# A nanobody against a bacterial antibiotic biosynthesis monooxygenase

The target is a bacterial antibiotic biosynthesis monooxygenase. Every structure and binding outcome here comes from prediction, not from experiment.

Target sequence: MHAIYFRWKVASGHEQDFERAWQELTELIRAERGGLGSRLHRCADGHYFAYAQWPSELVWAVQPEPTARMAELRNQMRACAELVDGPLRGDVVADLLVSATPE

Starting nanobody: QVQLQESGGGLVQAGGSLRLSCAASGRYFSISTIGWFRQAPGKEREFVAAIGIYGDGTKYVDSVKGRFTISRDNSKNTVYLEMNSLKPEDTAVYYCGADLWFPGLVSGESLVDYWGQGTQVTVSS

Folding the sequences together gives this model.
């Protein structure tokens, strides 16, 4: 399993537009490109970071060209934010995440 | 951030050759997908060629197929465009463009997140 990290600085007052565009783009990537999902995190000072998972580095790397809608959503995010860190990529070598759903 | 610098442009006779370089610098340069674009006087910028992150996929506009070759050397963070059999209609400012958000080929202007400053190629008849 391969993981990817991004961090953005989101312009004040544009948080909702950024979050909406990110969510729609992430849903398209999961549905159409084989991603295993992502989580977006809001930090202090207008920073956000995301963690995304893929079955392998190769599945991530050999994707088809982004669709026009994916590119438009990226452009909507760029209008709200600057990419300030990432993509940082690595293979998962230990996974100790626990589900928040108790049983 | 990524910074891109094109080089290798110049004046050349029709039928001649040039090799353009796009040197990428910055924290994330080894993972950028790179495309070449060009803008002739009075025209919109158009796609020329693109190459995948590992050099494993290429795409060319039809008018340059068989004449232009895109390649990359990740150890030097550089993408090359080898242009052979140049024609006057290849005269343009050539730009490299990169996208850090998607790993797929950068074959559309709307996909480019970072642009170089451009290098002039002039092909005389």
């Amino acid at each position: 399993m391969h993981a990817i990290y991004f961090r953005w600085k989101v312009a004040s007052g544009h948080e909702q537009d950024f979050e909406r565009a990110w969510q729609e783009l992430t849903e398209l990537i999961r549905a159409e490109r084989g991603g295993l999902g992502s989580r977006l995190h809001r930090c202090a000072d207008g920073h956000y970071f995301a963690y995304a998972q893929w079955p392998s580095e190769l599945v991530w790397a050999v994707q088809p060209e982004p669709t026009a809608r994916m590119a438009e959503l990226r452009n909507q995010m760029r209008a709200c934010a600057e990419l300030v860190d990432g993509p940082l990529r690595g293979d998962v070598v230990a996974d100790l995440l626990v589900s928040a759903t108790p049983e | 951030q990524v910074q891109l610098q094109e080089s290798g442009g110049g004046l050349v006779q029709a039928g001649g050759s040039l090799r353009l370089s796009c040197a990428a610098s910055g924290r994330y340069f080894s993972i950028s997908t790179i495309g070449w674009f060009r803008q002739a006087p009075g025209k919109e910028r158009e796609f020329v060629a693109a190459i995948g992150i590992y050099g494993d996929g290429t795409k060319y506009v039809d008018s340059v197929k068989g004449r232009f070759t895109i390649s990359r050397d990740n150890s030097k963070n550089t993408v090359y465009l080898e242009m052979n059999s140049l024609k006057p209609e290849d005269t343009a400012v050539y730009y490299c463009g990169a996208d850090l958000w998607f790993p797929g080929l950068v074959s559309g202007e709307s996909l480019v997140d970072y642009w170089g400053q451009g290098t002039q190629v002039t092909v005389s008849s």

Numbering runs sequentially along each chain, without an antibody scheme. The nanobody's CDR3 lays Trp101 and Phe102 against a largely helical surface that includes target Leu25, Met70 and Met77, while its Asp99 and Asp113 pair with target Arg74 and Arg78. CDR1 meets the target's Asp85–Arg89 stretch, and CDR2 lies along target Glu57–Glu65.

All replacements are in the nanobody. Each mutant is built on, and compared with, the baseline: the best design so far.

## Mutant 1

With Leu100Asn, Ser107Gly and Ser110Arg, the modelled interface deteriorates sharply. No reliable pose emerges, so explanations are tentative. Asparagine puts a polar amide where leucine touched target Leu83, and glycine lacks the hydroxyl that bonded to target Glu65.

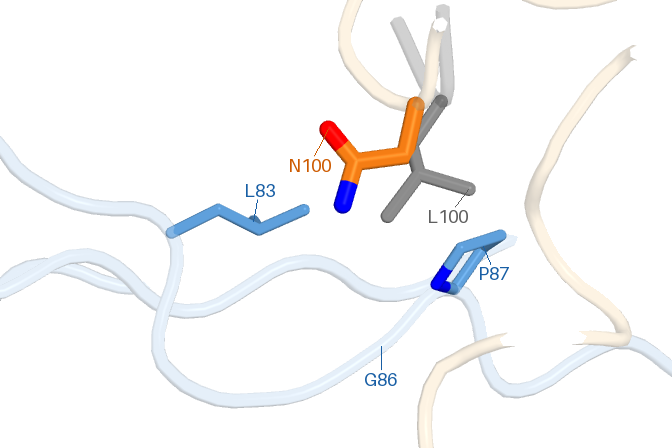
Leu100Asn beside target Leu83, Gly86 and Pro87, with the old side chain gray, the new one orange and the target blue. Here and below, any dashes link polar atoms that lie close in one sampled model; the description keeps to bonds found in a majority of the models.

## Mutant 2

Ile31Tyr, Ser107Asn and Val112Trp have a strongly negative predicted effect. The nanobody's placement becomes uncertain. Large rings may not fit where Ile31 met target Pro87 and Arg89, or where Val112's backbone bonded to target Arg78.

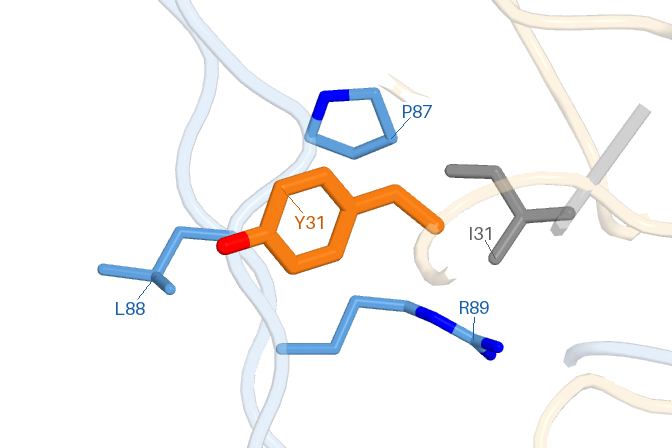
Ile31Tyr with target Pro87, Leu88 and Arg89.

## Mutant 3

The combination of Tyr54Arg, Phe102Ser and Leu111Tyr is inferior by the score. Its pose is unresolved, but serine could hardly fill the phenylalanine's space among target Leu25, Pro66 and Met70. Tyr54's hydrogen bond to target Glu57 is also at stake.

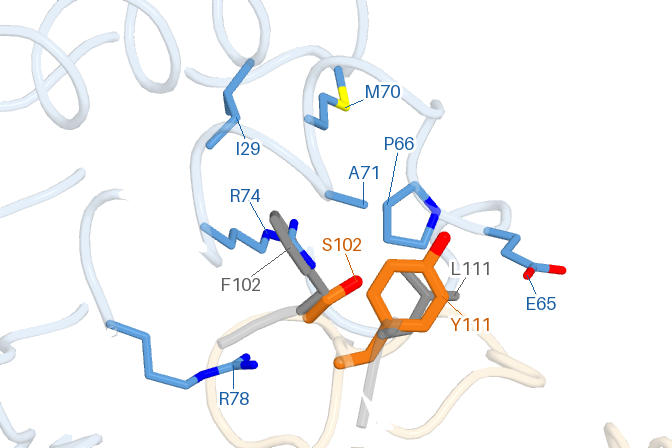
Leu111Tyr and Phe102Ser near target Ile29, Pro66, Met70 and Arg74.

## Mutant 4

Ile53Tyr, Pro103Phe and Leu111Arg give a negative predicted effect. The model cannot settle on a pose. Ile53 and Pro103 both rested on target Trp60, where two rings might crowd, and Arg111 would bring positive charge near target Arg74.

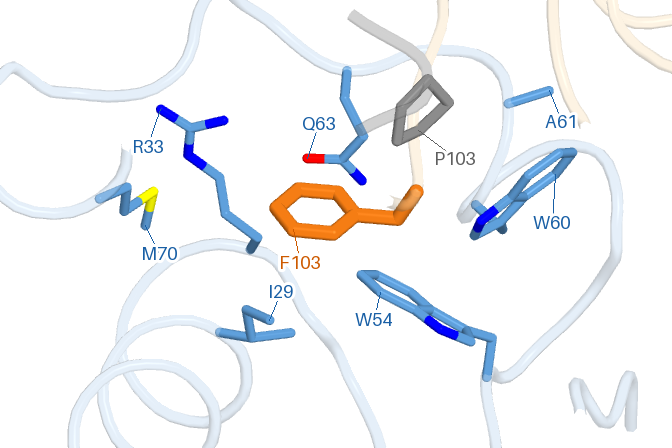
Pro103Phe with target Trp60, Ala61 and Gln63.

## Mutant 5

With Pro103Tyr, Ser107Tyr and Leu111Met, the modelled interface deteriorates. No dependable geometry is available. Losing proline may loosen CDR3 over target Trp60, and tyrosine may be too long to repeat serine's bond to target Glu65.

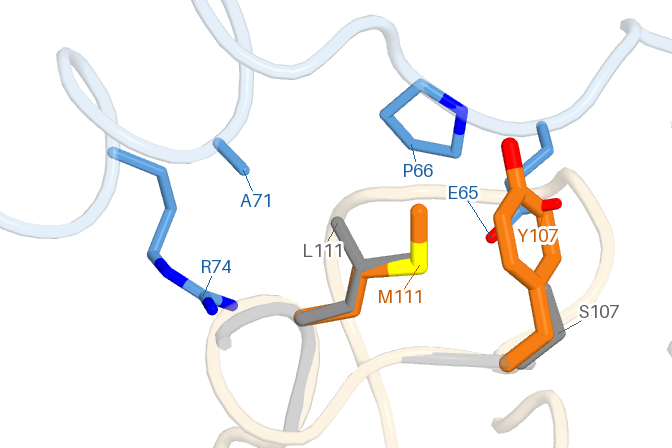
Leu111Met and Ser107Tyr, overlaid on the earlier pose, with target Glu65, Pro66, Ala71 and Arg74.

## Mutant 6

Phe29Ser, Phe102Trp and Ser107Thr improve the modelled interface. At 102, the larger indole exchanges target Leu25 and Arg74 for contacts including Ile29, Arg33 and Trp54, and hydrogen-bonds to the target's Pro64 backbone. Thr107 keeps the bond to target Glu65 and adds packing there. Nanobody position 29 makes no stable contact before or after.

Fuller packing plausibly helps, though the contributions cannot be separated. All three replacements enter the baseline.

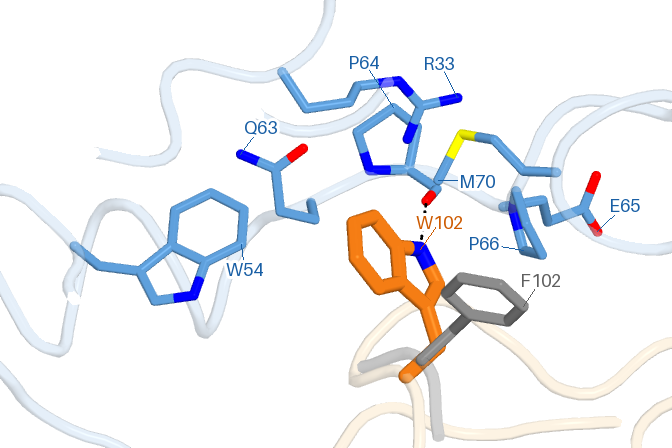
Phe102Trp among target Arg33, Trp54, Gln63, Pro64 and Met70.

## Mutant 7

Ile53Thr, Pro103Asn and Leu105Phe make a mutant far inferior by the score. It has no trustworthy pose. Two nonpolar neighbours of target Trp60 become polar, which may suit that ring poorly; Leu105 had only grazed target Glu65.

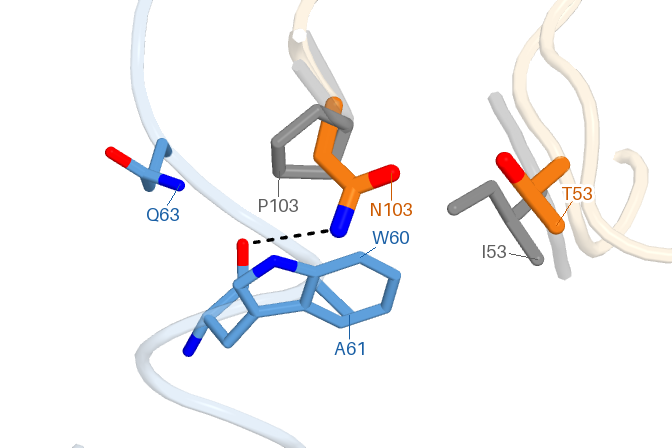
Pro103Asn and Ile53Thr against target Trp60, Ala61 and Gln63.

## Mutant 8

For Trp102Phe, Gly104Phe and Ser110Asp, the predicted effect is positive. The restored Phe102 returns to target Leu25 and Arg74 while keeping Ile29. Where glycine only brushed the surface, Phe104 covers target Ile29, Gln63, Pro66 and Met70, all previously touched by Trp102. Position 110 trades a backbone bond to target Arg78 for hydrogen bonds to target Arg74 and Asn75.

Two rings may fill this region better than one indole, although Asp110 could matter as well. All three replacements are carried forward.

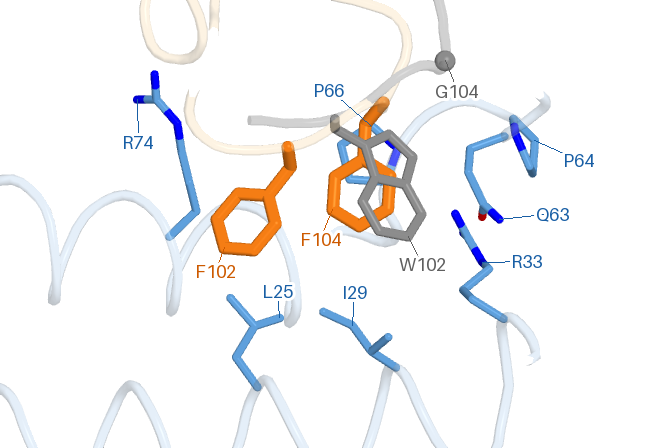
Trp102Phe and Gly104Phe with target Leu25, Ile29, Gln63, Pro66 and Arg74.

## Mutant 9

The modelled interface deteriorates badly with Asp99Met, Pro103Gln and Tyr114Glu. Met99 touches target Arg74 but cannot keep the salt bridge, while Gln103 retains proline's partners. Glu114 gains a salt bridge to target Arg78, yet the pose shifts and nanobody Tyr28 leaves target Asp85. The new charge pair apparently cannot compensate.

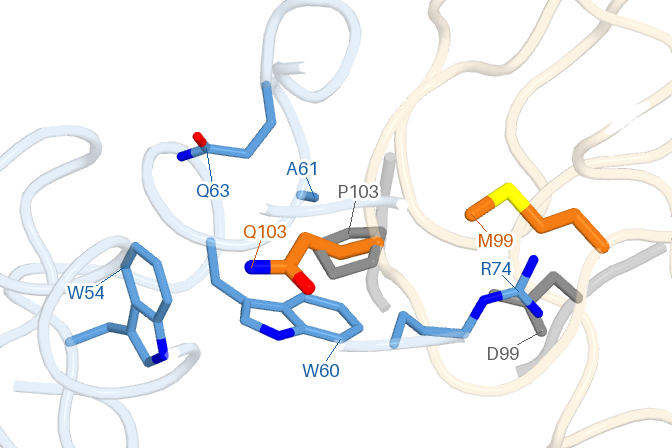
Pro103Gln and Asp99Met near target Trp60, Gln63 and Arg74.

## Mutant 10

Tyr28Arg, Pro103Gln and Asp110Tyr have a heavily negative predicted effect. Tyrosine at 28 bonded to target Asp85 and covered the stretch through Leu88; arginine merely skims target Pro87. Gln103 loses target Gln63, and Tyr110 loses the bonds to target Asn75. Nanobody Ile31 also sheds contacts, suggesting that CDR1 lifts away.

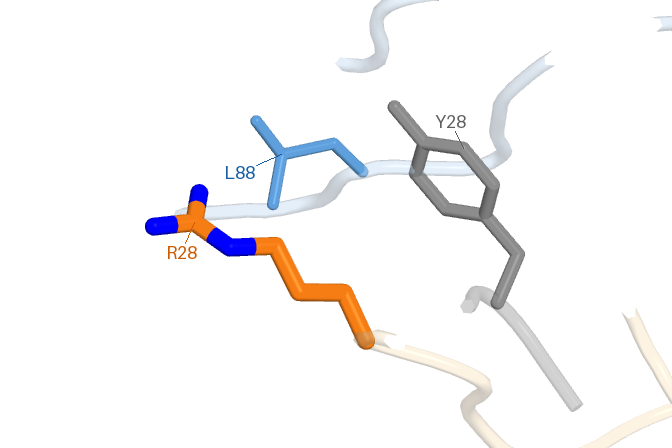
Tyr28Arg beside target Leu88, with the old binder overlaid on the new pose.

## Mutant 11

By the score, the mutant with Arg27Tyr, Phe102Leu and Phe104Gly is much inferior. Neutral Tyr27 forfeits the salt bridge to target Asp85. Leu102 still reaches target Leu25, but neither it nor Gly104 covers target Ile29. Both the lost charge pair and the thinner packing could contribute.

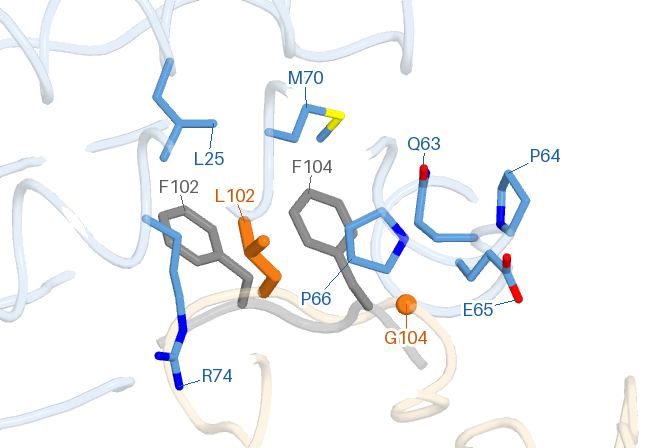
Phe102Leu and Phe104Gly with target Leu25, Gln63, Pro66 and Met70.

## Mutant 12

Arg27Leu, Tyr28Trp and Lys59Thr cause a large deterioration of the modelled interface. The docking is too uncertain to read. Chemically, the mutant gives up the charges that paired with target Asp85 and Glu65, along with Tyr28's hydroxyl.

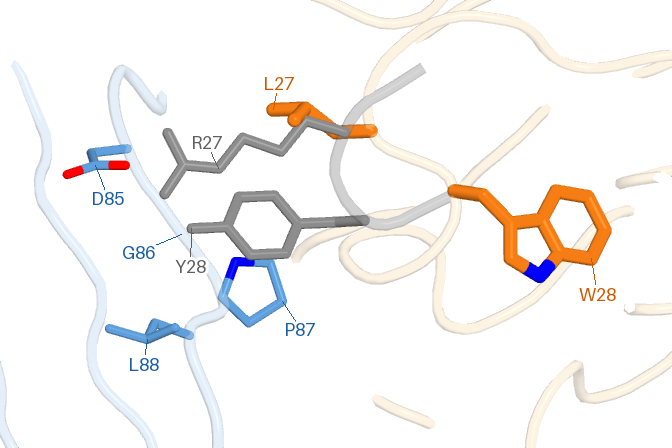
Tyr28Trp and Arg27Leu along target Asp85, Gly86, Pro87 and Leu88.

## Mutant 13

The predicted effect of Tyr28His, Leu100Val and Leu111Met is strongly negative. His28 bonds to the backbone of target Gly86 and Pro87 but misses Asp85 and Leu88. Shorter Val100 hardly reaches target Pro87, and Met111 loses target Ala71 while gaining a backbone bond to target Arg78. The new hydrogen bonds seem not to repay the lost contacts.

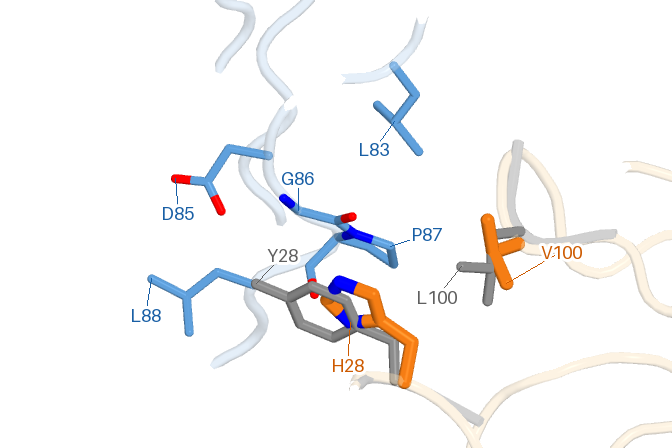
Tyr28His and Leu100Val near target Leu83, Asp85, Pro87 and Leu88.

## Mutant 14

With Tyr28Leu, Trp101Ala and Asp110Thr, the design is inferior by the score. Leu28 holds no steady contact. Ala101 touches target Phe6 and Trp8 but abandons the indole's packing against target Arg74, Met77, Arg78, Ala81 and Leu83. Thr110 keeps a bond to target Asn75, so the missing rings are the likelier cause. The contacts do not explain why the decline is no larger.

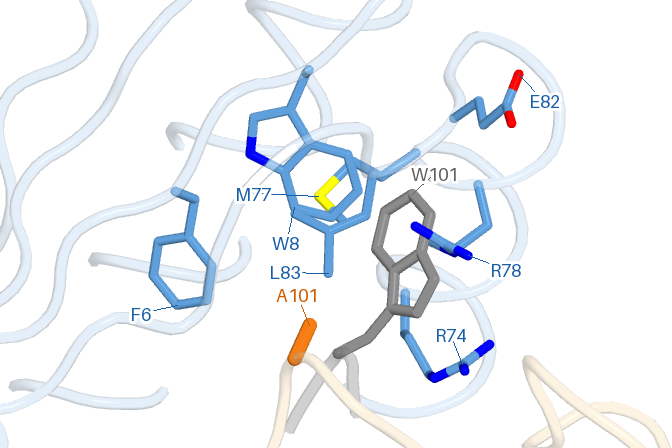
Trp101Ala among target Phe6, Trp8, Met77, Arg78 and Leu83.

## Mutant 15

Under Arg27His, Asp99Trp and Trp101Ser, the modelled interface deteriorates severely. No convincing pose remains. The charged partners of target Asp85 and Arg74 are removed, and serine would probably leave the space between target Trp8 and Met77 unfilled.

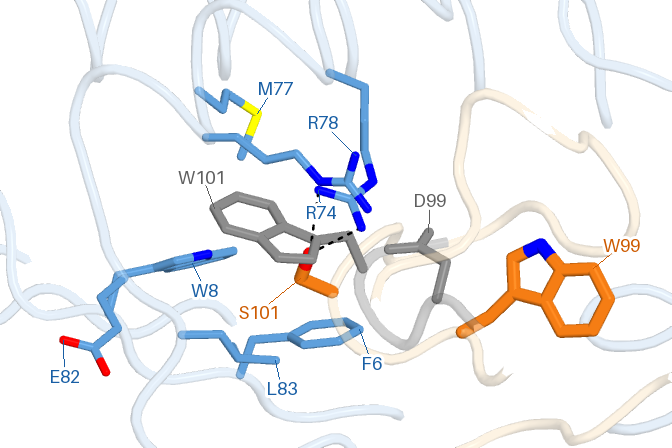
Trp101Ser and Asp99Trp with target Trp8, Arg74, Met77 and Leu83.

## Mutant 16

Asp99Gly, Phe102Tyr and Leu111Phe yield a very negative predicted effect. The arrangement is again ill-defined. Glycine cannot pair with target Arg74, tyrosine may bury a hydroxyl near target Leu25, and phenylalanine could crowd leucine's seat on target Pro66 and Ala71.

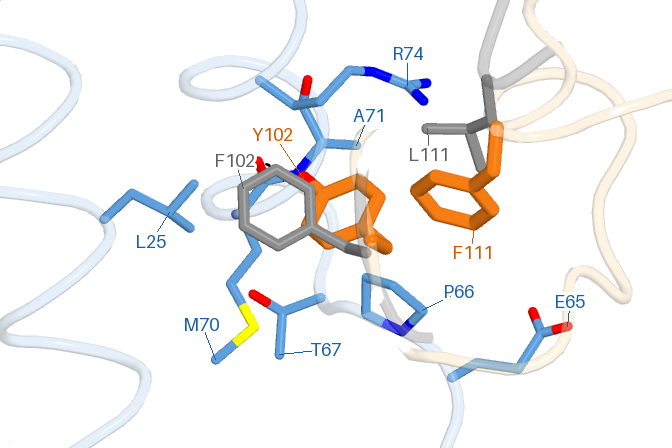
Phe102Tyr and Leu111Phe near target Leu25, Pro66, Ala71 and Arg74.

## Mutant 17

Tyr28Leu, Leu100Met and Leu111Trp leave the design far inferior by the score. Trp111 extends leucine's packing to target Met70 and Arg74, but Leu28 disengages and Met100 only grazes target Pro87. With nanobody Ile31 also leaving that proline, losses around CDR1 probably outweigh the added packing.

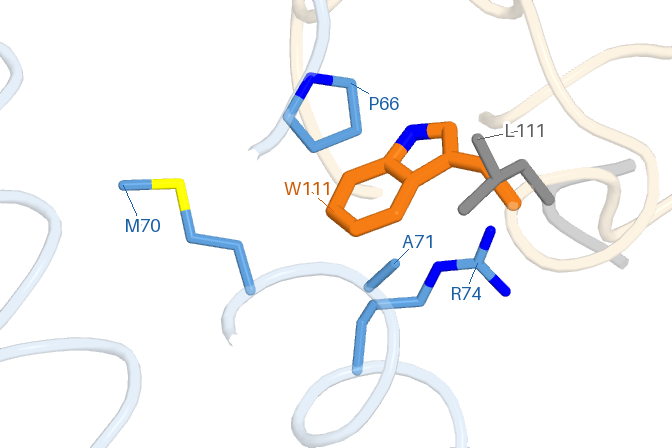
Leu111Trp against target Pro66, Met70, Ala71 and Arg74.

## The final design and what the target wants

The best design is mutant 8, which differs from the start by Phe29Ser, Gly104Phe, Ser107Thr and Ser110Asp. It is far superior to the start by the score, although its predicted interface carries only moderate confidence.

Final nanobody: QVQLQESGGGLVQAGGSLRLSCAASGRYSSISTIGWFRQAPGKEREFVAAIGIYGDGTKYVDSVKGRFTISRDNSKNTVYLEMNSLKPEDTAVYYCGADLWFPFLVTGEDLVDYWGQGTQVTVSS

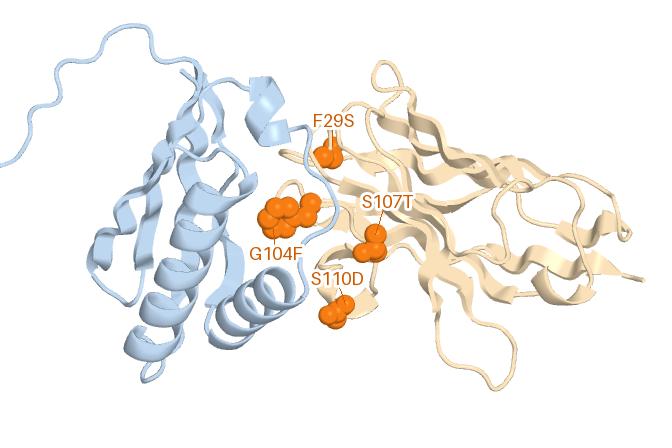
The final complex, with the target pale blue, the nanobody pale orange and side chains that differ from the start as orange spheres.

The predictions favor an aromatic CDR3 core: Trp101 between target Trp8 and Met77, Phe102 on target Leu25 and Ile29, and Phe104 over target Pro66 and Met70. Around it they favor modest nonpolar side chains, with Ile53 and Pro103 on target Trp60, Ile31 and Leu100 on target Pro87, and Leu111 on target Ala71.

At the rim, they favor complementary polar groups. Nanobody Arg27 and Tyr28 hold target Asp85, Lys59 and Thr107 meet target Glu65, and Asp99, Asp110 and Asp113 engage target Arg74, Asn75 and Arg78, respectively.

The changes to avoid appear to be shrinking the core rings, removing salt bridges, and replacing Tyr28, Pro103 or Leu111. Since every mutant combines replacements, these preferences remain inferences from grouped changes.